Target, the SCP2 sterol-binding domain-containing protein from Rhodobacterales: MSDIITDAVETMNRKIAGRSFDYKVRFELPGEGVFVVDENGARIADEAGDVTLKAKPKVFAAIADGSQNPAAAVMLGKLKISGDMSLALKIGALFG

Starting binder, a nanobody numbered sequentially along the chain: EVQLVESGGGLVQAGGSLRLSCVASGINSNLLIAAWYRQPPGNERDWVATIMGEDTGYADSVKGRFTVSRDNAKNTLYLQMNSLEPEDTATYYCWDYERDIWGQGTLVTVSS

In silico complex, binder last:
């Protein structure tokens, strides 16, 4: 089990603490693993979601700290969004 | 300001085809990252298809039957719908990712 995935799950759980969440997001981190976020929080699991976000850990970190624009990351091929992209906006708003 | 206007909806028999259009108006509108959604009567809005630059994606229920495309010169997003089924009956909405704006929708009714 990757330390990077474990750290990502812990970080996500801190960011979403106390918030209402009625959709499921699948995060794919190539070479590291998969985790999901839903109404029960973030956890390591390989499950389908309403939206899938795929990027390297550095890209997710840069989006989270504001140094990488998410739309630019999509156009540059650094971030791939599959499924209901409007949900990517909702989860992205938790970091802003 | 940017507005999205969908068109091309109507009544069609099962097995038929329709092409929906979504025209973006306003300065600097481009629909480079955009999607189609639909809201069946009495139900929530569901994702249908996405276009991101040259990449496309589809919901399982429409894969192989629907094709999303874009004409950059016209700032227009299209949804080609083939082999329509009564379950495809819905109001179809165009969505622009960068601006988080929706059109007013176009109604598609598929009769058996």
């Amino acid at each position: 089990m990757s330390d990077i995935i474990t750290d990502a799950v812990e970080t996500m759980n801190r960011k979403i603490a106390g918030r209402s969440f009625d959709y499921k997001v699948r995060f794919e981190l190539p070479g590291e693993g998969v985790f999901v976020v839903d109404e029960n929080g973030a956890r390591i699991a390989d499950e389908a979601g309403d939206v899938t976000l795929k990027a390297k850990p550095k890209v997710f970190a840069a989006i989270a700290d504001g140094s990488q624009n998410p739309a630019a990351a999509v156009m540059l091929g650094k971030l791939k969004i599959s499924g209901d992209m409007s949900l990517a906006l909702k989860i992205g708003a938790l970091f802003g | 300001e940017v507005q999205l206007v969908e068109s091309g909806g109507g009544l069609v028999q099962a097995g038929g085809s329709l092409r929906l259009s979504c025209v973006a108006s306003g300065i600097n509108s481009n629909l480079l990252i955009a999607a189609w959604y639909r809201q069946p009567p009495g139900n929530e809005r569901d994702w249908v298809a996405t276009i991101m630059g040259e990449d496309t994606g589809y919901a399982d229920s429409v894969k192989g039957r629907f094709t999303v495309s874009r004409d950059n010169a016209k700032n227009t997003l299209y949804l080609q719908m083939n082999s329509l089924e009564p379950e495809d009956t819905a109001t179809y909405y165009c969505w622009d990712y960068e601006r988080d704006i929706w059109g007013q929708g176009t109604l598609v009714t598929v009769s058996s």

No structure or outcome below is measured: each is computed, the effect of every swap being inferred from how favorably a structure prediction model judges the resulting interface.

### Round 1: G57D

Status of G57D, a swap in CDR2: predicted affinity improved over the reference, here the starting binder, and by a large margin. G57 has no steady contact with the target. D57 gains a hydrogen bond from its side chain to the backbone of the target's G83. The likely reason is that glycine has no side chain to offer, whereas aspartate brings a polar, charged one. D57 is carried forward in the new reference.

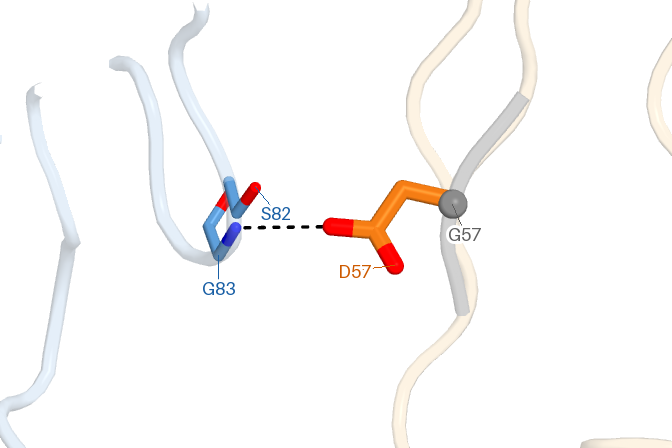
Close-up of G57D, with the old side chain in gray, the new one in orange and the target's S82 and G83 in blue. Only one of the repeated predictions is pictured each time, with dashes for its possible hydrogen bonds; the text goes by what most predictions agree on, which may be fewer bonds.

### Round 2: G53S + D57G

With the mutant G53S + D57G, both swaps in CDR2, target binding is predicted to be greatly diminished. D57G removes the side chain that bonds to the backbone of the target's G83. S53 finds no steady partner, where G53 only grazes the target's M75. Elsewhere, the binder's E98 loses its contact with the target's A71. Since D57G simply reverses the previous round, losing that hydrogen bond probably accounts for much of the drop; what G53S adds is unclear. The reference keeps G53 and D57.

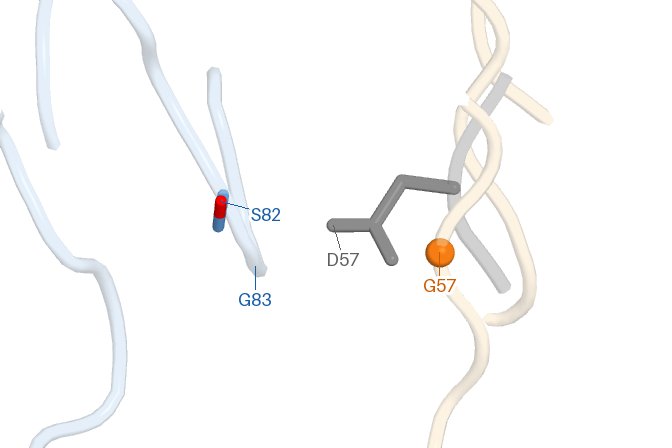
Close-up of D57G, with the target's S82 and G83.

### Round 3: Y97H

If Y97H goes ahead in CDR3, the reference is expected to be by far the better binder of the target. In the reference, Y97 lies against the target's A71, M85 and L89, a largely greasy surface. With H97 the model settles on no reliable placement, so there are no new contacts to read. Histidine's smaller, more polar ring plausibly suits this surface less well. Y97 stays.

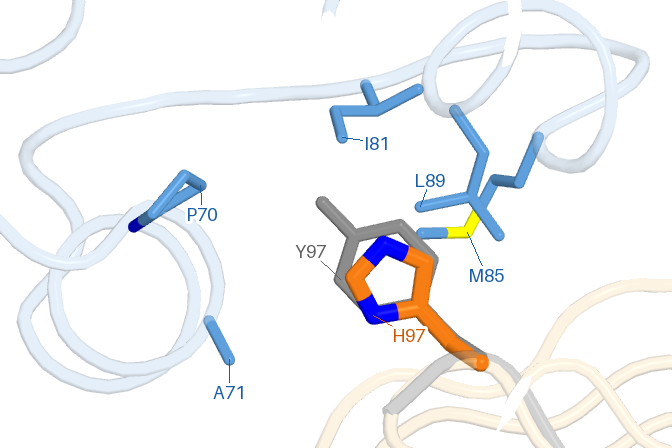
Close-up of Y97H, laid onto the reference's pose, with the target's P70, A71, I81, M85 and L89.

### Round 4: Y97A

As long as Y97A is included, the binder is predicted to underperform the reference by a wide margin. The swap is at the same CDR3 position, where Y97 covers the target's A71, M85 and L89. Again the model cannot place the variant with confidence. Alanine is nonpolar but very small, so the probable problem is lost bulk and aromatic surface. The reference is unchanged.

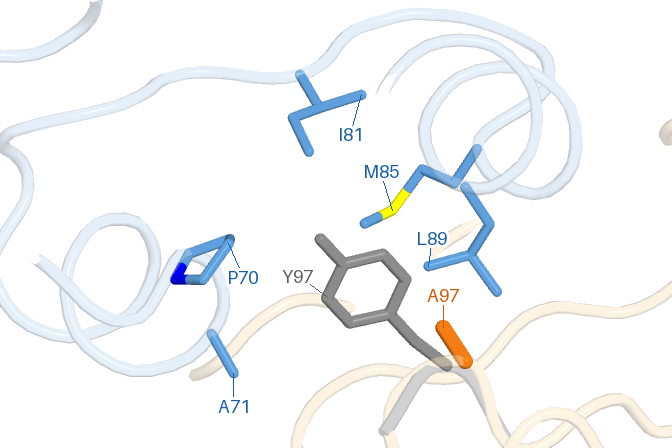
Close-up of Y97A, laid onto the reference's pose, with the target's P70, A71, I81, M85 and L89.

### Round 5: T50S + Y97F

The affinity conferred by T50S in CDR2 + Y97F in CDR3 is predicted to exceed that of the reference, a plain gain rather than a large one. S50 keeps T50's contact with the target's M85. F97 holds on to A71, M85 and L89 and also reaches the target's P70 and I81. Phenylalanine lacks tyrosine's hydroxyl, which may suit a nonpolar surface, but the swaps came together and neither can claim the gain. Both enter the new reference.

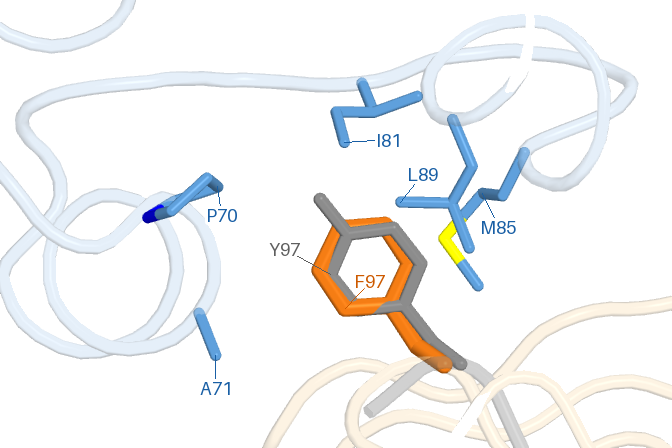
Close-up of Y97F, with the target's P70, A71, I81, M85 and L89.

### Round 6: I33K

Status of I33K, a CDR1 swap: predicted affinity much diminished versus the reference. I33 nestles among the target's A71, V74, M75 and M85, all nonpolar. Once lysine replaces it, no dependable pose emerges. A positive charge placed against such a surface is a likely cause. I33 remains in the reference.

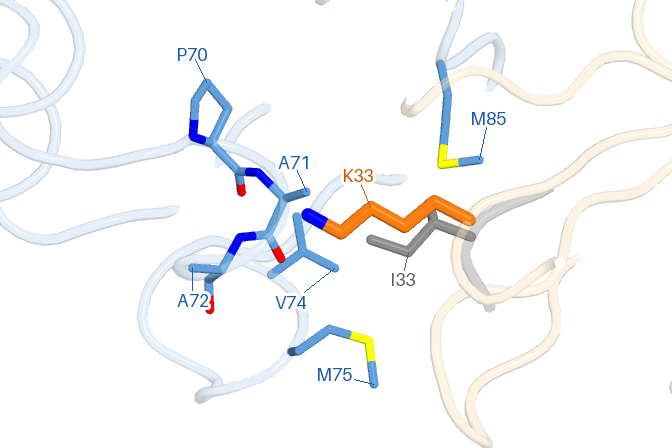
Close-up of I33K, laid onto the reference's pose, with the target's P70, A71, A72, V74, M75 and M85.

### Round 7: I33V + A34W

With the mutant I33V + A34W, two neighboring swaps in CDR1, binding to the target is predicted to be strongly diminished. V33 retains only M85 of the four target residues that I33 touches. Neither A34 nor W34 has a steady contact, yet the pose shifts and the binder's S50 comes away from the target's M85. Tryptophan is far bulkier than alanine and may disturb the loop, though the valine could share the blame. The reference keeps I33 and A34.

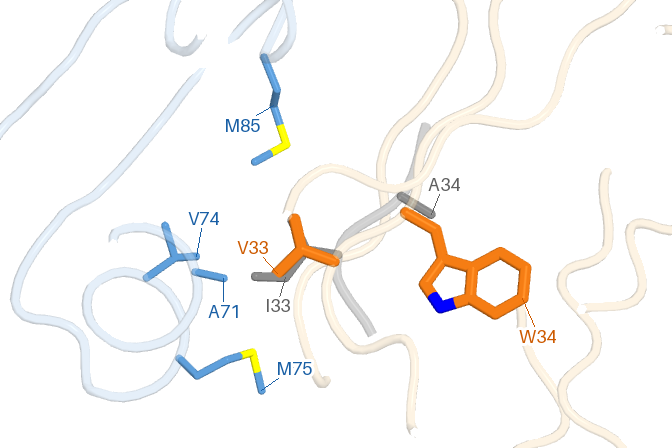
Close-up of I33V + A34W, with the target's A71, V74, M75 and M85.

### Round 8: I51A + F97M

If I51A in CDR2 + F97M in CDR3 goes ahead, the reference is expected to be the better binder of the target, by a plain margin. Position 51 has no steady target contact before or after. M97 still meets the target's I81 and L89 but gives up P70, A71 and M85. Methionine is greasy but not aromatic, which may explain the narrower coverage. This pair alone cannot show whether I51A matters. The reference stands.

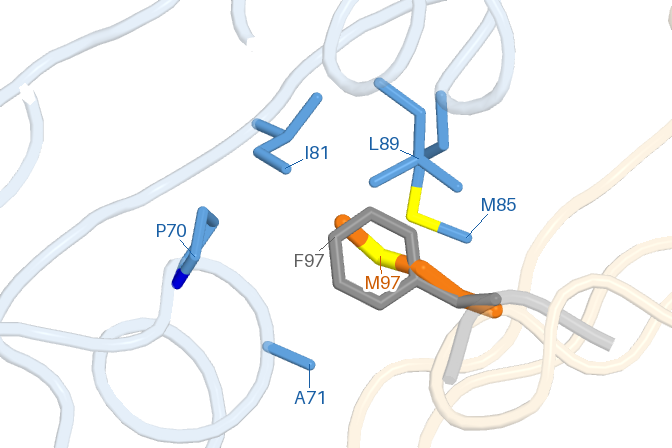
Close-up of F97M, with the target's P70, A71, I81, M85 and L89.

### Round 9: A34V + D100Y

As long as A34V in CDR1 + D100Y in CDR3 is included, the binder is predicted to fall far behind the reference. Y100 keeps D100's contact with the target's L89, and V34 makes slight contact with the target's M85. Meanwhile, the binder's S50 loses its hold on M85. Perhaps the larger valine crowds S50's contact, but that one loss hardly explains so large a drop, and the swaps are not separated. A34 and D100 remain.

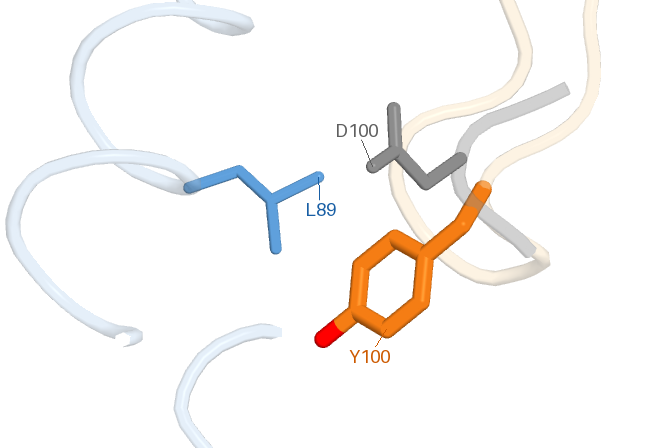
Close-up of D100Y, with the target's L89.

### Round 10: S50A + F97Y

The affinity conferred by S50A in CDR2 + F97Y in CDR3 is predicted to trail that of the reference by a long way. The nanobody adopts a different pose. A50 touches the target's M75 instead of M85, while Y97 meets V74, I81 and M85 and bonds through its side chain to the backbone of I81. The extra hydrogen bond evidently does not rescue the prediction. Tyrosine's added polarity may favor the altered pose, though S50A could contribute too. The reference is kept.

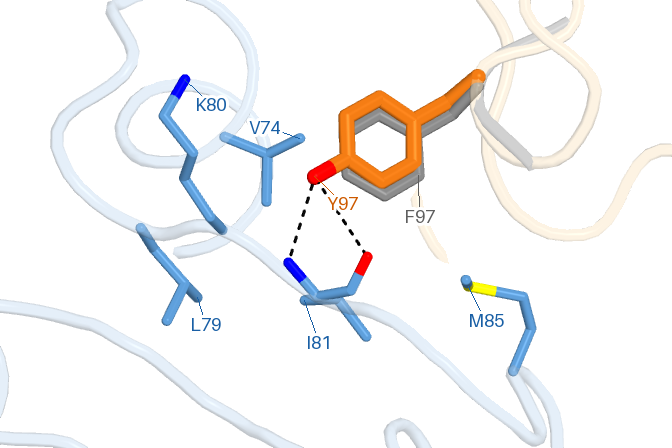
Close-up of F97Y, the reference laid onto the new pose, with the target's V74, L79, K80, I81 and M85.

### Round 11: S50I + F97N

Status of S50I in CDR2 + F97N in CDR3: predicted affinity greatly diminished versus the reference. The pose changes here as well. I50 gathers contacts with the target's A71, V74 and M75, while N97 has only a light touch on I81 and M85. Asparagine is small and polar, a poor stand-in for an aromatic ring on greasy ground, and I50's new contacts do not appear to compensate. How the loss divides is unknown. S50 and F97 stay.

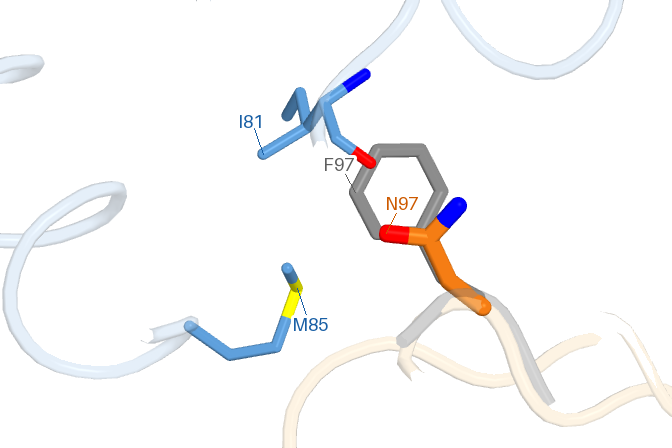
Close-up of F97N, the reference laid onto the new pose, with the target's I81 and M85.

### Round 12: D57A + D100K

With the mutant D57A in CDR2 + D100K in CDR3, target binding is predicted to be far weaker. In the reference, D57's side chain bonds to the backbone of the target's G83, and D100 rests against L89. The model finds no trustworthy arrangement for the double variant. Alanine cannot form D57's side-chain hydrogen bond, a likely part of the loss; D100K, which reverses a charge, may also matter. Both aspartates are retained.

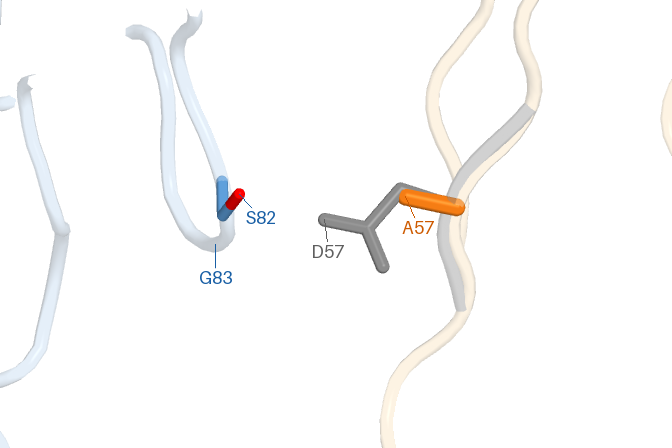
Close-up of D57A, laid onto the reference's pose, with the target's S82 and G83.

### Round 13: E98Q + D100L

If E98Q + D100L goes ahead, both in CDR3, the reference is expected to be much the better binder of the target. L100 still lies against the target's L89, and Q98 keeps only a faint touch on A71, where E98 packs properly. These modest changes do not explain the size of the loss. Both swaps remove a negative charge, which may matter, but the contacts do not show how. The reference is unaltered.

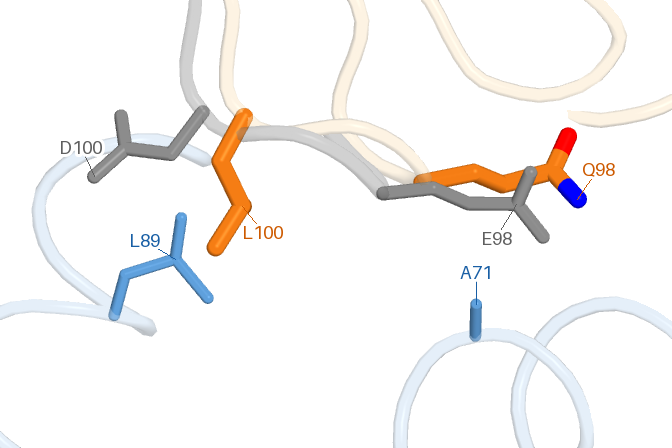
Close-up of E98Q + D100L, with the target's A71 and L89.

### Round 14: D57A + F97Y

As long as D57A in CDR2 + F97Y in CDR3 is included, the binder is predicted to underperform the reference severely. A57 has no steady contact, so the hydrogen bond to the backbone of the target's G83 is gone. Y97 keeps A71, I81, M85 and L89, losing only P70. The missing hydrogen bond is the clearer deficit, though F97Y may add to it. D57 and F97 are kept.

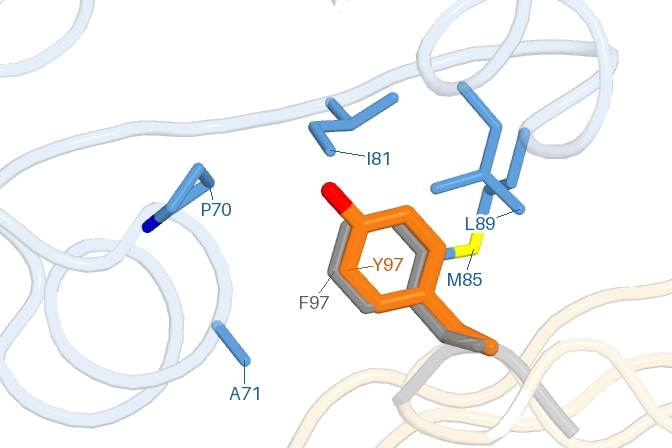
Close-up of F97Y, with the target's P70, A71, I81, M85 and L89.

### Round 15: F97M

The affinity conferred by F97M, now tried alone in CDR3, is predicted to trail that of the reference, plainly but not drastically. As in the earlier pairing with I51A, M97 touches the target's I81 and L89 and misses P70, A71 and M85. The swap is thus enough by itself to cause a plain loss, probably because a flexible, non-aromatic chain covers less of the surface. F97 stays.

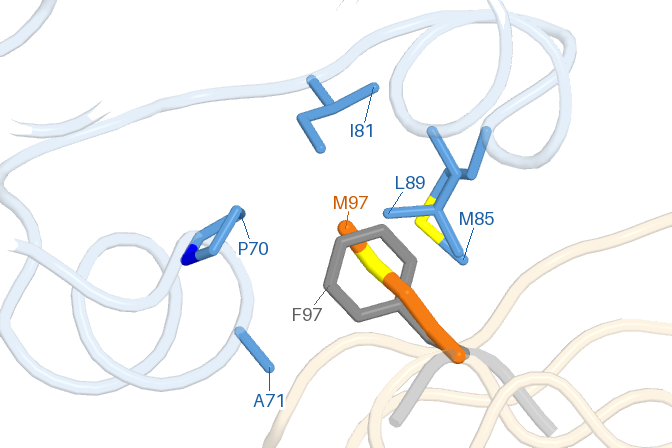
Close-up of F97M on its own, with the target's P70, A71, I81, M85 and L89.

### Round 16: A35L + S50D

Status of A35L in CDR1 + S50D in CDR2: predicted affinity much diminished versus the reference. A35 has no steady target contact, and S50 sits against the target's M85. The model offers no reliable pose for the pair. A negative charge facing nonpolar M85 is one plausible cause; the bulkier leucine is another. The reference keeps A35 and S50.

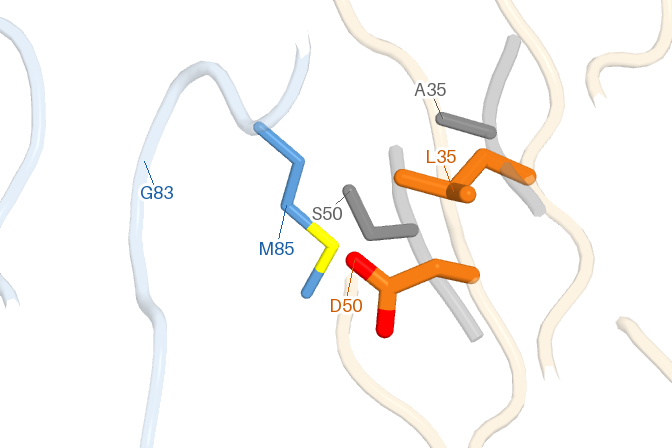
Close-up of A35L + S50D, with the target's G83 and M85.

### Round 17: I33T + M52F

With the mutant I33T in CDR1 + M52F in CDR2, target binding is predicted to be greatly diminished. T33 keeps the target's M85 but loses A71, V74 and M75. F52 keeps V74 but loses M85. Threonine is smaller and more polar than isoleucine, which probably weakens the greasy contact, though M52F may contribute. Neither swap is carried forward.

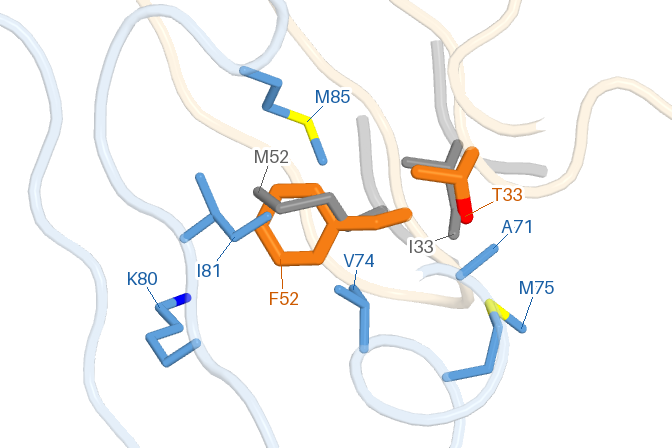
Close-up of I33T + M52F, with the target's A71, V74, M75, K80, I81 and M85.

### The overall best

The best design is the reference set in round 5, carrying G57D, T50S and Y97F, and it is predicted to bind far better than the starting nanobody: EVQLVESGGGLVQAGGSLRLSCVASGINSNLLIAAWYRQPPGNERDWVASIMGEDTDYADSVKGRFTVSRDNAKNTLYLQMNSLEPEDTATYYCWDFERDIWGQGTLVTVSS

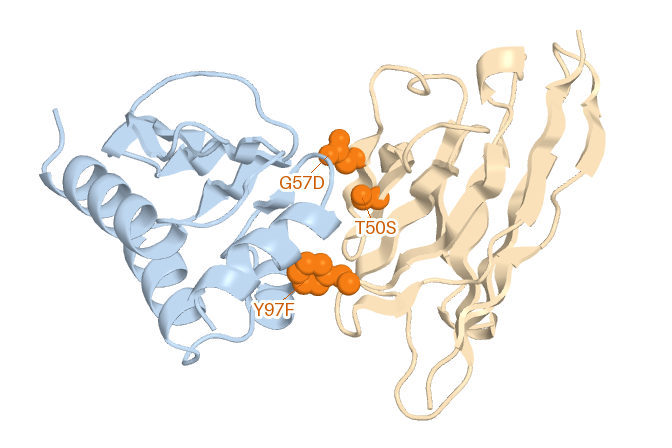
The whole final complex, with the target in pale blue, the binder in pale orange and the side chains that differ from the start as orange spheres.

### What this target wants from a binder

The predictions favor a nonpolar binder surface over the target's A71, V74, M75, M85 and L89, backed by a polar anchor at G83. Position 97 calls for a large aromatic: phenylalanine sits in the best design, methionine alone costs plainly, and histidine or alanine alone costs heavily. Tyrosine serves in the earlier designs, but its return was tested only alongside other swaps. Position 33 favors isoleucine. Lysine there is strongly disfavored, while valine and threonine fared badly only in pairs.

Position 57 wants aspartate, whose side chain reaches the backbone of G83; glycine forfeits that bond, and so, in paired tests, does alanine. Small, uncharged serine suits position 50, though no swap there was isolated. Keeping E98 and D100, and the small A34 and A35, is the cautious choice, since every pair that altered them lost heavily. M52 also merits keeping, on equally paired evidence. L32, Y37, W47 and W95 contact the target too, but were never varied. Above all, avoid putting charge or small polar groups against the greasy patch, and do not count on a new contact to make up for a displaced pose.